Side-chain edits in a nanobody modelled against a RelE/ParE family toxin

A site made mostly of loops, with charged side chains lying beside nonpolar ones, asks a binder to cover hydrophobic surface without stranding polar groups. The target, a type II toxin-antitoxin system RelE/ParE family toxin from Methanoregula sp., posed this problem to a 113-residue nanobody. Neither structures nor binding effects were measured; all came from computational prediction.

Target sequence: MDIVGFKTPELQAICESEREANRKLGAPCAKKLRTRLSEIQAAPFATNLPAGNPHELKRERAGEYSLSLVGLVRLTFVPANSPVPTKDGRIDWSKVNKVTIEYIGNYHDY

Starting nanobody: QVQLVESGGGLVQPGRSLRLSCAASGYTPNFNYKAWYRQAPGKQRELVASIFSSGYTSYADSVKGRFTISRDNGKNTVYLQMNSLKPEDTAVYYCNVGAGEYWGQGTQVTVSS

A model of the two together, with the target as the first chain:
């Protein structure tokens, strides 16, 4: 999949700099992030992601797709296809091949 | 309980503009993904435009350059500005949040001379 953007400049820095990822996330989580980003880039579509319990989020985070990092820390992304692929009023993740990185953190704390 | 109310529909001549609004109840979460769909008589409901809380937008090919989706996170409201309206835009327009979970009742848009 093509990673075509990031929600914030801070998130971009974390994803594109090993030093910044280590500083913000710690070494184990930063290593996992690199693995997940590589898997995202290699997968043809979101549903082809091989690891990290890939799944769509619900409720207020519906529209995000989640991958595990370390512990409760997650990496999420949103579709960047134009238009967003849909089936029966829902996002069709089997046709999503362009993404924007949306969030890194623990959304369970809310 | 999620409550969505669409407004701004009506009858207009081709080439004119309408602005649709979808207001959520003050108790409704401000969902990350919001979309406008439309359904013409005898046709399937189709995606028109979508927007994320980050401001990223996408559009159906048939409306690109004419329609603009926007949101006001402070008011928990999503808008659809519809310019250069055509008869083929005639439909009931629905607000959607929760990636298909919650729908408004719809607002009729009719484009006719």
């Amino acid at each position: 999949m093509d990673i075509v953007g990031f929600k914030t400049p801070e998130l971009q820095a974390i994803c594109e700099s090993e030093r910044e990822a280590n500083r913000k996330l710690g070494a184990p989580c930063a290593k996992k992030l690199r693995t997940r980003l590589s898997e995202i880039q290699a997968a043809p579509f979101a549903t082809n992601l091989p690891a990290g319990n890939p799944h769509e989020l619900k409720r207020e985070r519906a529209g995000e797709y989640s991958l595990s990092l370390v512990g409760l820390v997650r990496l999420t992304f949103v579709p960047a296809n134009s238009p967003v692929p849909t089936k029966d009023g829902r996002i069709d993740w089997s046709k999503v091949n362009k993404v924007t990185i949306e969030y890194i953190g623990n959304y369970h704390d809310y | 309980q999620v409550q969505l109310v669409e407004s701004g529909g009506g009858l207009v001549q081709p080439g004119r503009s309408l602005r649709l609004s979808c207001a959520a109840s003050g108790y409704t979460p401000n969902f990350n993904y919001k979309a406008w769909y439309r359904q013409a008589p005898g046709k399937q409901r189709e995606l028109v435009a979508s927007i994320f809380s980050s401001g990223y937008t996408s559009y159906a090919d048939s409306v690109k350059g004419r329609f603009t989706i926007s949101r006001d996170n402070g008011k928990n409201t999503v808008y659809l500005q519809m310019n250069s309206l055509k008869p083929e835009d005639t439909a009931v327009y629905y607000c959607n949040v929760g990636a298909g979970e919650y729908w408004g009742q719809g607002t009729q848009v009719t484009v006719s001379s």

Numbering ran sequentially along each chain and followed no antibody scheme. Initially, the nanobody's CDR1 met the target loop around Arg59 and Glu60, CDR2 covered the target's Val78 to Val84 stretch, and the framework reached target Val84 and Gly89. Every edit was to the nanobody, and each candidate was compared with the best design up to that point, the incumbent.

Changing Gly100 to His in CDR3 made the modelled interface deteriorate sharply. The glycine had only grazed target Gly89 and Arg90, yet the candidate could not be placed reliably on the target. The position may have lacked room for a ring, or needed glycine's backbone freedom.

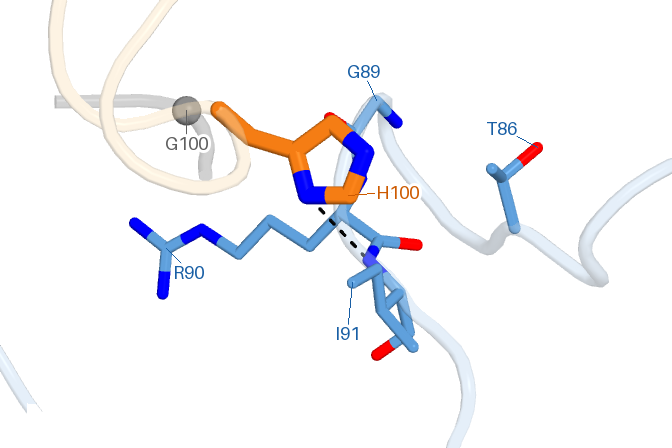
Gly100 to His near target Thr86, Gly89, Arg90 and Ile91, with the old side chain gray, the new one orange and target residues blue. Here and below, any dashes link polar atoms that lie close in one sampled model; the description keeps to bonds found in a majority of the models.

Phe31 to Ile with Ser58 to Val gave a much poorer predicted binder. In CDR1, Phe31 had rested against target Arg59 and Glu60; in CDR2, Ser58 had touched target Ser82 and Pro83 and hydrogen-bonded to the Val84 backbone. The candidate lacked both ring and hydroxyl and had no dependable pose, so the effects could not be separated.

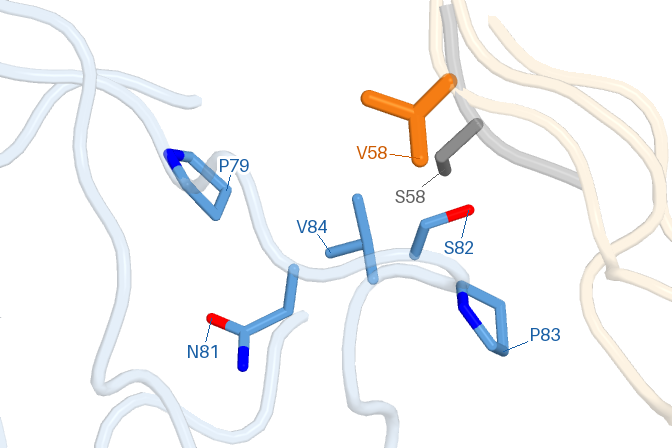
Ser58 to Val beside target Asn81, Ser82, Pro83 and Val84.

Pro29 to Gly in CDR1 was predicted to be beneficial. The proline had brushed target Arg59 and Glu60, and the glycine kept only faint contact with Glu60. These contacts did not explain the gain, though removing proline's backbone constraint may have let the loop settle. This candidate became the incumbent.

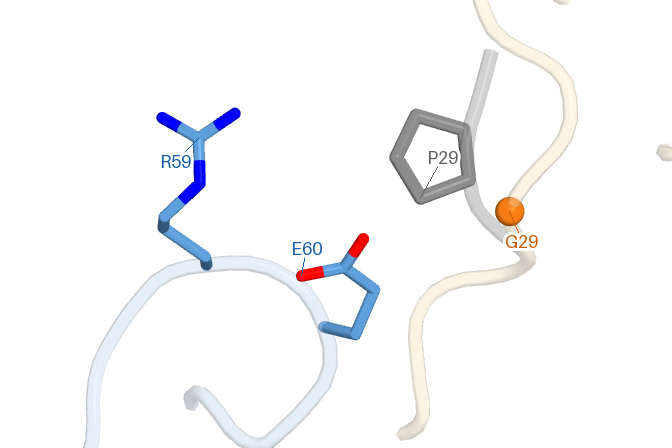
Pro29 to Gly near target Arg59 and Glu60.

Combining Tyr59 to Gln with Ala99 to Tyr was predicted to be strongly deleterious. Tyr59 of CDR2 had been marginal to target Ser82 and Pro83, whereas Ala99 of CDR3 had nestled against target Ala62 and Ile91, its backbone hydrogen-bonded to Arg90. Crowding by the new ring could explain why no credible complex emerged, but neither edit was tested alone.

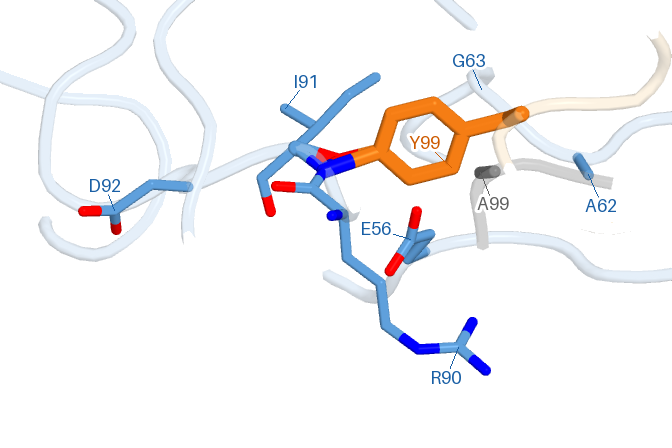
Ala99 to Tyr among target Ala62, Gly63, Arg90 and Ile91.

With Phe52 to Leu and Ser58 to Trp, both in CDR2, the modelled interface deteriorated greatly. Phe52 had covered target Gly63, Val78 and Pro79, while Ser58 had touched target Ser82 and bonded to the Val84 backbone. Either a smaller cover for that nonpolar patch or a bulky indole in the serine's place might have left the pose uncertain.

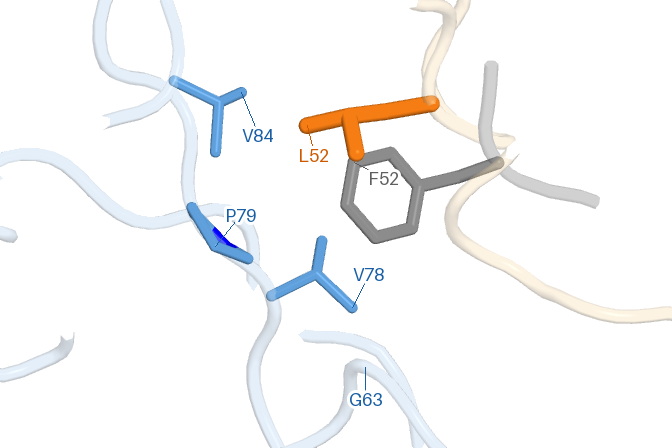
Phe52 to Leu facing target Gly63, Val78, Pro79 and Val84.

A far poorer predicted binder resulted from Phe31 to Leu plus Gly98 to Asp. The pair removed the ring lying against target Arg59 and Glu60 and added a carboxylate where CDR3 had skimmed target Arg59 and Ala62. Despite the nearby arginine's opposite charge, no reliable arrangement was found, and neither edit could be singled out.

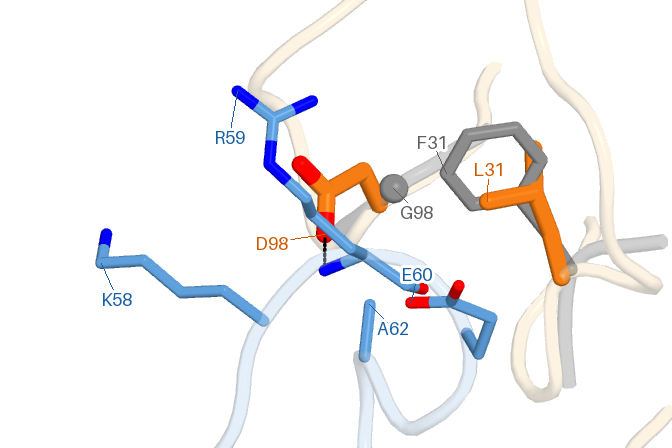
Phe31 to Leu and Gly98 to Asp near target Lys58, Arg59, Glu60 and Ala62.

Gly100 to Asn was predicted to be highly deleterious. The glycine's slight contact with target Gly89 and Arg90 again gave way to an uncertain pose. Since asparagine is smaller than histidine and fared similarly, the position seemed to favor having no side chain.

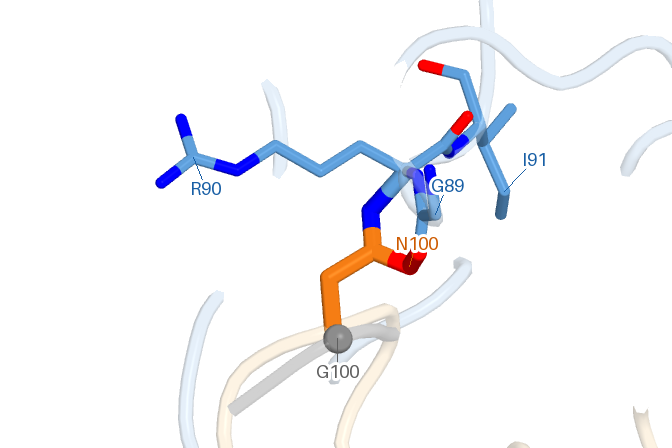
Gly100 to Asn near target Gly89, Arg90 and Ile91.

Ser58 to Asp caused the modelled interface to deteriorate severely. The serine had fitted beside target Ser82 and the Val84 backbone, but the candidate had no trustworthy placement. Aspartate is larger and charged, and normally cannot donate a hydrogen bond, any of which could have mattered so close to the target's main chain.

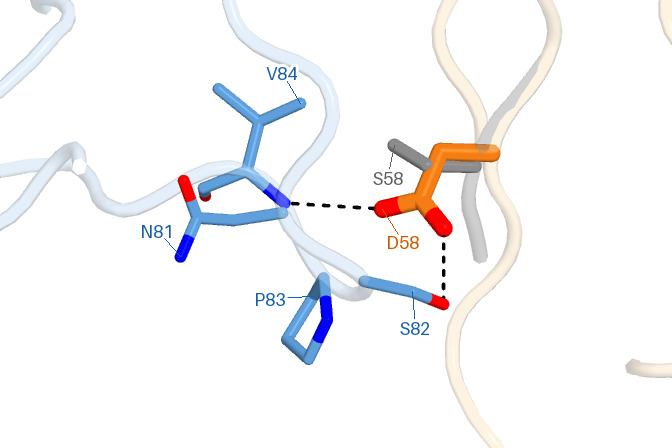
Ser58 to Asp beside target Asn81, Ser82, Pro83 and Val84.

Phe31 to Lys yielded a much poorer predicted binder. Lysine might in principle have paired with target Glu60, but no convincing pose was obtained. Together with the paired isoleucine and leucine edits, this suggested that a flat aromatic face best suited the long side chains of target Arg59 and Glu60.

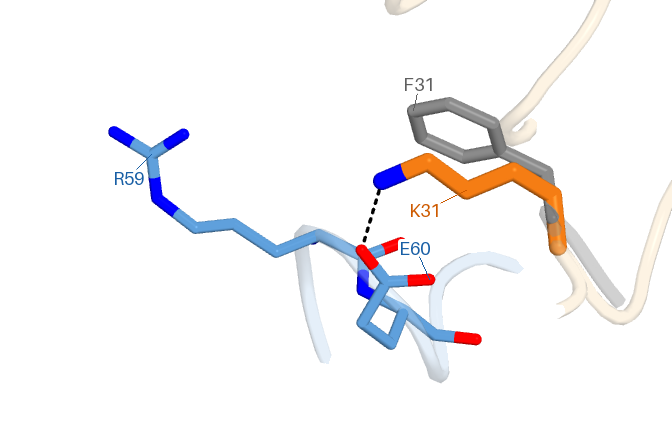
Phe31 to Lys next to target Arg59 and Glu60.

The modelled interface deteriorated steeply with Phe52 to Ile. The ring had spanned target Gly63, Val78 and Pro79, and without it the complex was poorly defined. Hydrophobicity alone appeared insufficient: isoleucine, like the leucine tried in a pair, probably lacked the breadth to cover this patch.

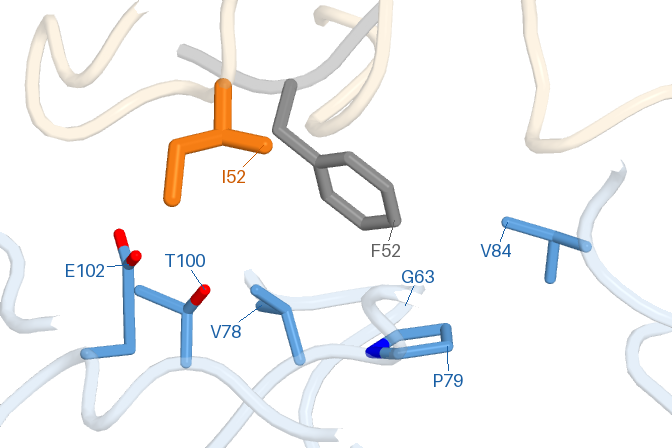
Phe52 to Ile facing target Gly63, Val78, Pro79 and Val84.

Tyr59 to Phe was predicted to be neutral. Both rings made only glancing contact with target Ser82 and Pro83, so the hydroxyl seemed to contribute little. The incumbent was kept, with its tyrosine.

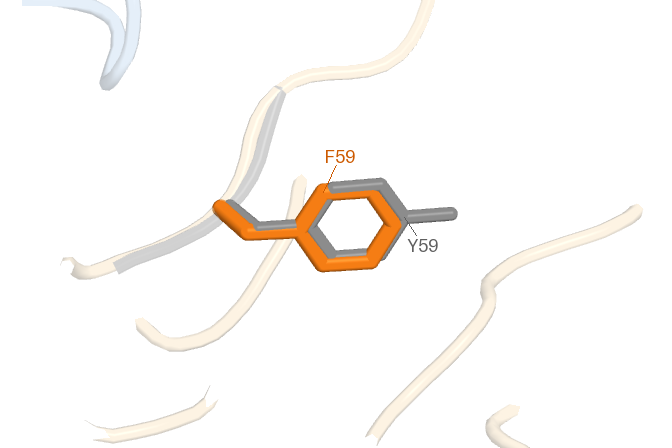
Tyr59 to Phe, with no target residue close enough to be drawn.

Tyr33 to Lys in CDR1 produced a far poorer predicted binder. The tyrosine had leaned on target Ile91, whereas the candidate could not be positioned with confidence. A flexible, charged chain was probably a poor substitute for a ring against this nonpolar residue.

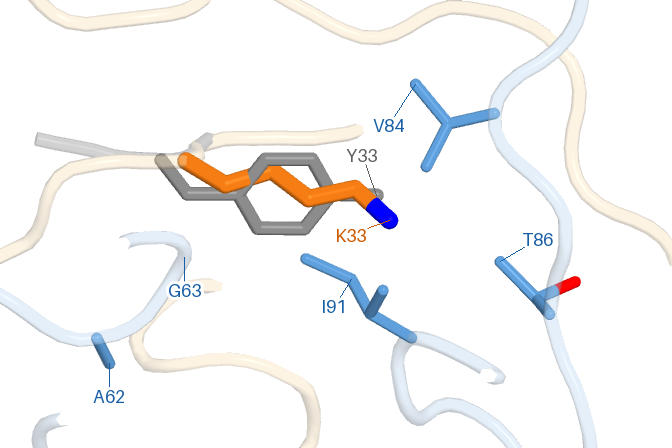
Tyr33 to Lys, laid onto the earlier design's pose, near target Ala62, Gly63 and Ile91.

Tyr102 to Asp in CDR3 was predicted to be deleterious, though the pose survived. The tyrosine had lightly touched target Arg59, and the aspartate formed no persistent contact, let alone a salt bridge. Nanobody Ser54 also lost contact with target Lys7, hinting at a shift beyond the edited position.

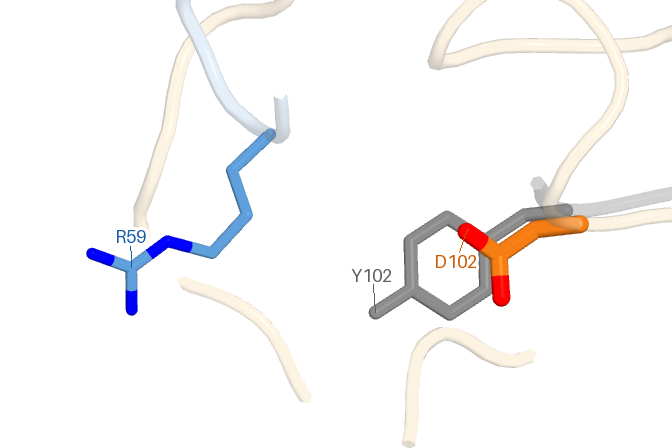
Tyr102 to Asp near target Arg59.

When Asn32 to Asp was joined with Ser54 to Asp, the modelled interface deteriorated drastically. Asn32 of CDR1 had made a backbone-to-backbone hydrogen bond with target Glu60 and had also bonded to target Glu64 and Glu102; Ser54 of CDR2 had touched target Lys7. Repulsion between Asp32 and the glutamates was a plausible reason for the unresolved pose, although that edit was not isolated.

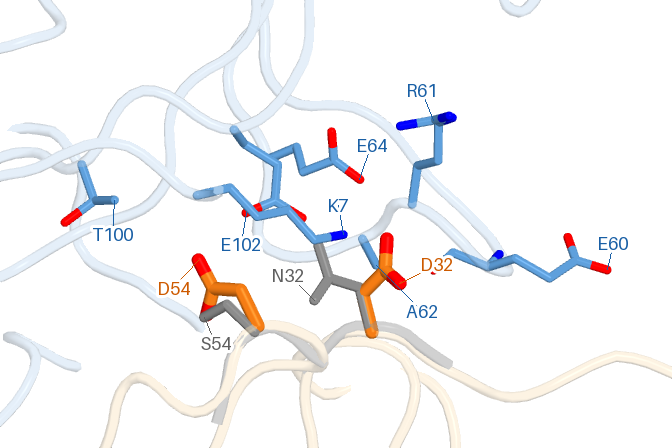
Asn32 to Asp and Ser54 to Asp, laid onto the earlier design's pose, near target Lys7, Glu60, Glu64 and Glu102.

Tyr56 to Ile together with Gly98 to Val was predicted to be very deleterious. Tyr56 of CDR2 had lain against target Ala80 and hydrogen-bonded to the backbones of Ala80 and Asn81, while Gly98 had skimmed target Arg59 and Ala62. No secure pose remained, which could have reflected either the lost ring or new branching in CDR3.

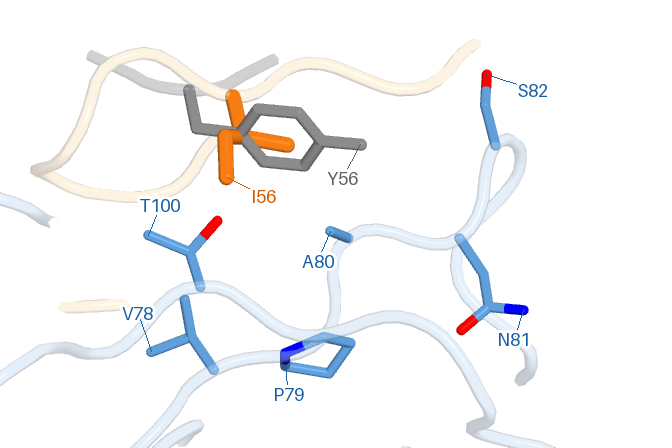
Tyr56 to Ile near target Pro79, Ala80, Asn81 and Ser82.

Ser58 to Ile made a much poorer predicted binder, with no dependable placement. A branched hydrocarbon had replaced the small hydroxyl side chain beside target Ser82 and Val84. Every replacement tried here, charged or nonpolar, was larger than serine, making limited space a likely common cause.

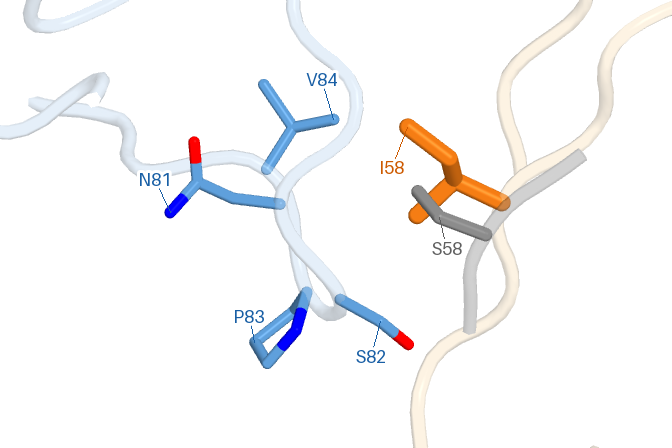
Ser58 to Ile beside target Asn81, Ser82, Pro83 and Val84.

After the edit of Tyr56 to Trp, the modelled interface improved greatly. The tyrosine's hydrogen bonds to the backbones of target Ala80 and Asn81 disappeared, but the indole spread across Pro79, Ala80, Asn81 and Val84. Broader aromatic coverage apparently outweighed those bonds, and the candidate became the incumbent.

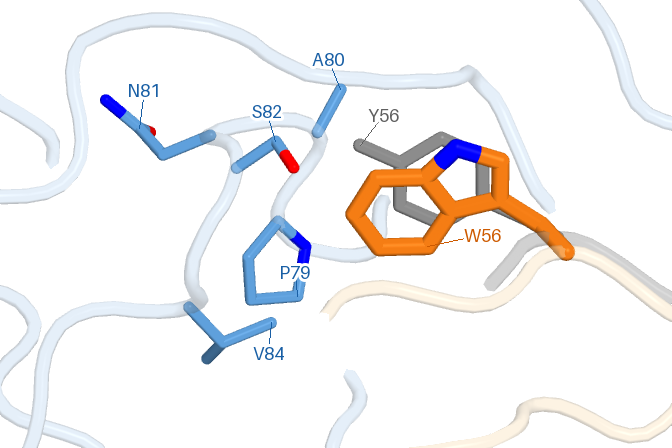
Tyr56 to Trp against target Pro79, Ala80, Asn81 and Val84.

Tyr59 to Glu with Gly98 to Tyr was predicted to be strongly deleterious. The glutamate stayed marginal to target Ser82 and Pro83. The new Tyr98 pressed against target Lys58, Arg59 and Ala62, but neighboring Ala99 lost its contact with Ala62. The ring may have displaced CDR3, though the glutamate could also have been responsible.

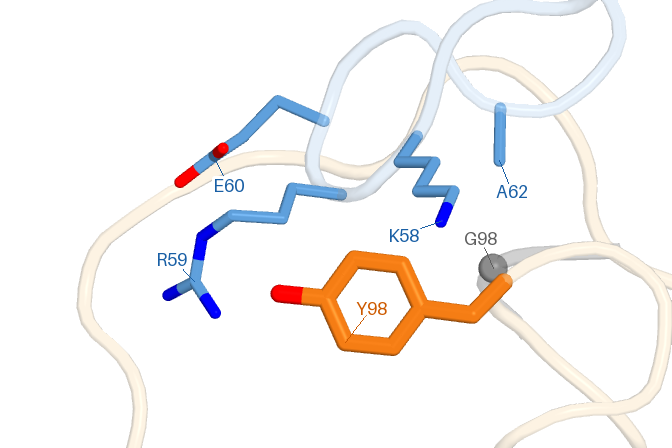
Gly98 to Tyr near target Lys58, Arg59, Glu60 and Ala62.

Gly29 to Ala with Ser50 to Thr gave a better predicted binder. Ala29 had no steady target contact, losing the glycine's faint touch on Glu60, while Thr50 of CDR2 sat against target Val84, which the serine had only grazed. Nanobody Tyr33 gained contact with target Gly63, and nanobody Glu101 with target Lys58. Ser58 lost its hydrogen bond to the Val84 backbone, so that bond seemed dispensable. Threonine's extra methyl may have helped, but neither edit was isolated. Both were carried forward.

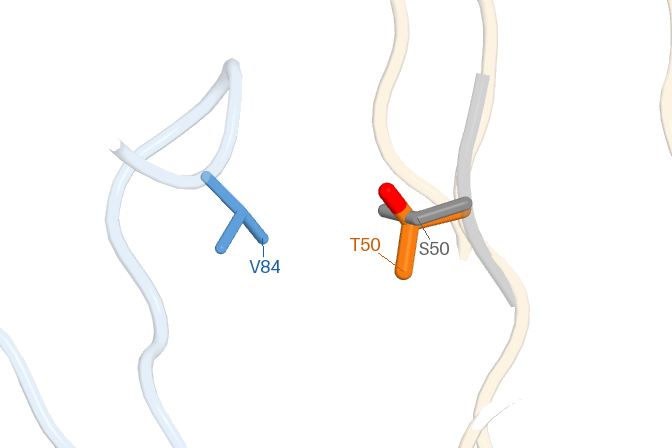
Ser50 to Thr beside target Val84.

That candidate was the best overall. It differed from the start by Pro29 to Ala, Ser50 to Thr and Tyr56 to Trp, and was a far better predicted binder with a confidently modelled interface.

Final nanobody: QVQLVESGGGLVQPGRSLRLSCAASGYTANFNYKAWYRQAPGKQRELVATIFSSGWTSYADSVKGRFTISRDNGKNTVYLQMNSLKPEDTAVYYCNVGAGEYWGQGTQVTVSS

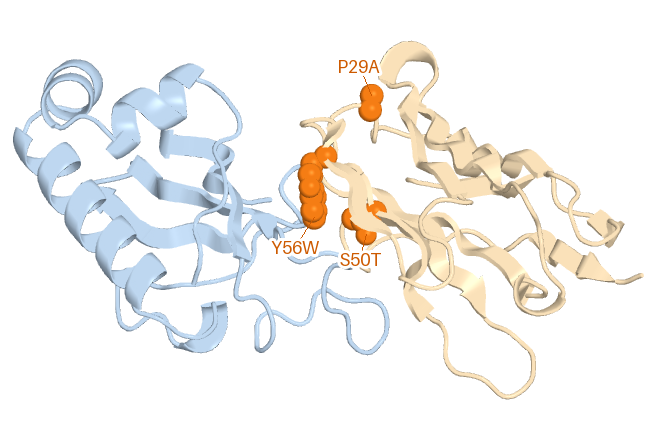
The whole final complex, with the target pale blue, the nanobody pale orange and side chains that differ from the start as orange spheres.

Overall, the predictions favored broad aromatic side chains at the nanobody's main contacts: Trp56 over target Pro79, Ala80 and Val84, Phe52 over Gly63, Val78 and Pro79, Tyr33 against Gly63 and Ile91, and Phe31 along Arg59 and Glu60. Nanobody Thr50 and Leu47 added cover for target Val84, and the framework's Tyr37 and Trp103 met target Gly89. Among polar contacts, the best model retained neutral Asn32 beside target Glu64 and Glu102, with nanobody Ser53 bonded to target Lys7 and Glu101 to the backbone of target Arg59.

Elsewhere in the nanobody, the predictions favored small residues: serine at 58, glycine at 100, and glycine or alanine over proline at 29. Gly98 and Ala99 also appeared worth keeping, although they were changed only in paired edits. The changes to avoid, on this computed evidence, were exchanging interface rings for aliphatic or charged side chains, adding bulk at the small positions, and introducing a charge merely because an opposite one lay nearby.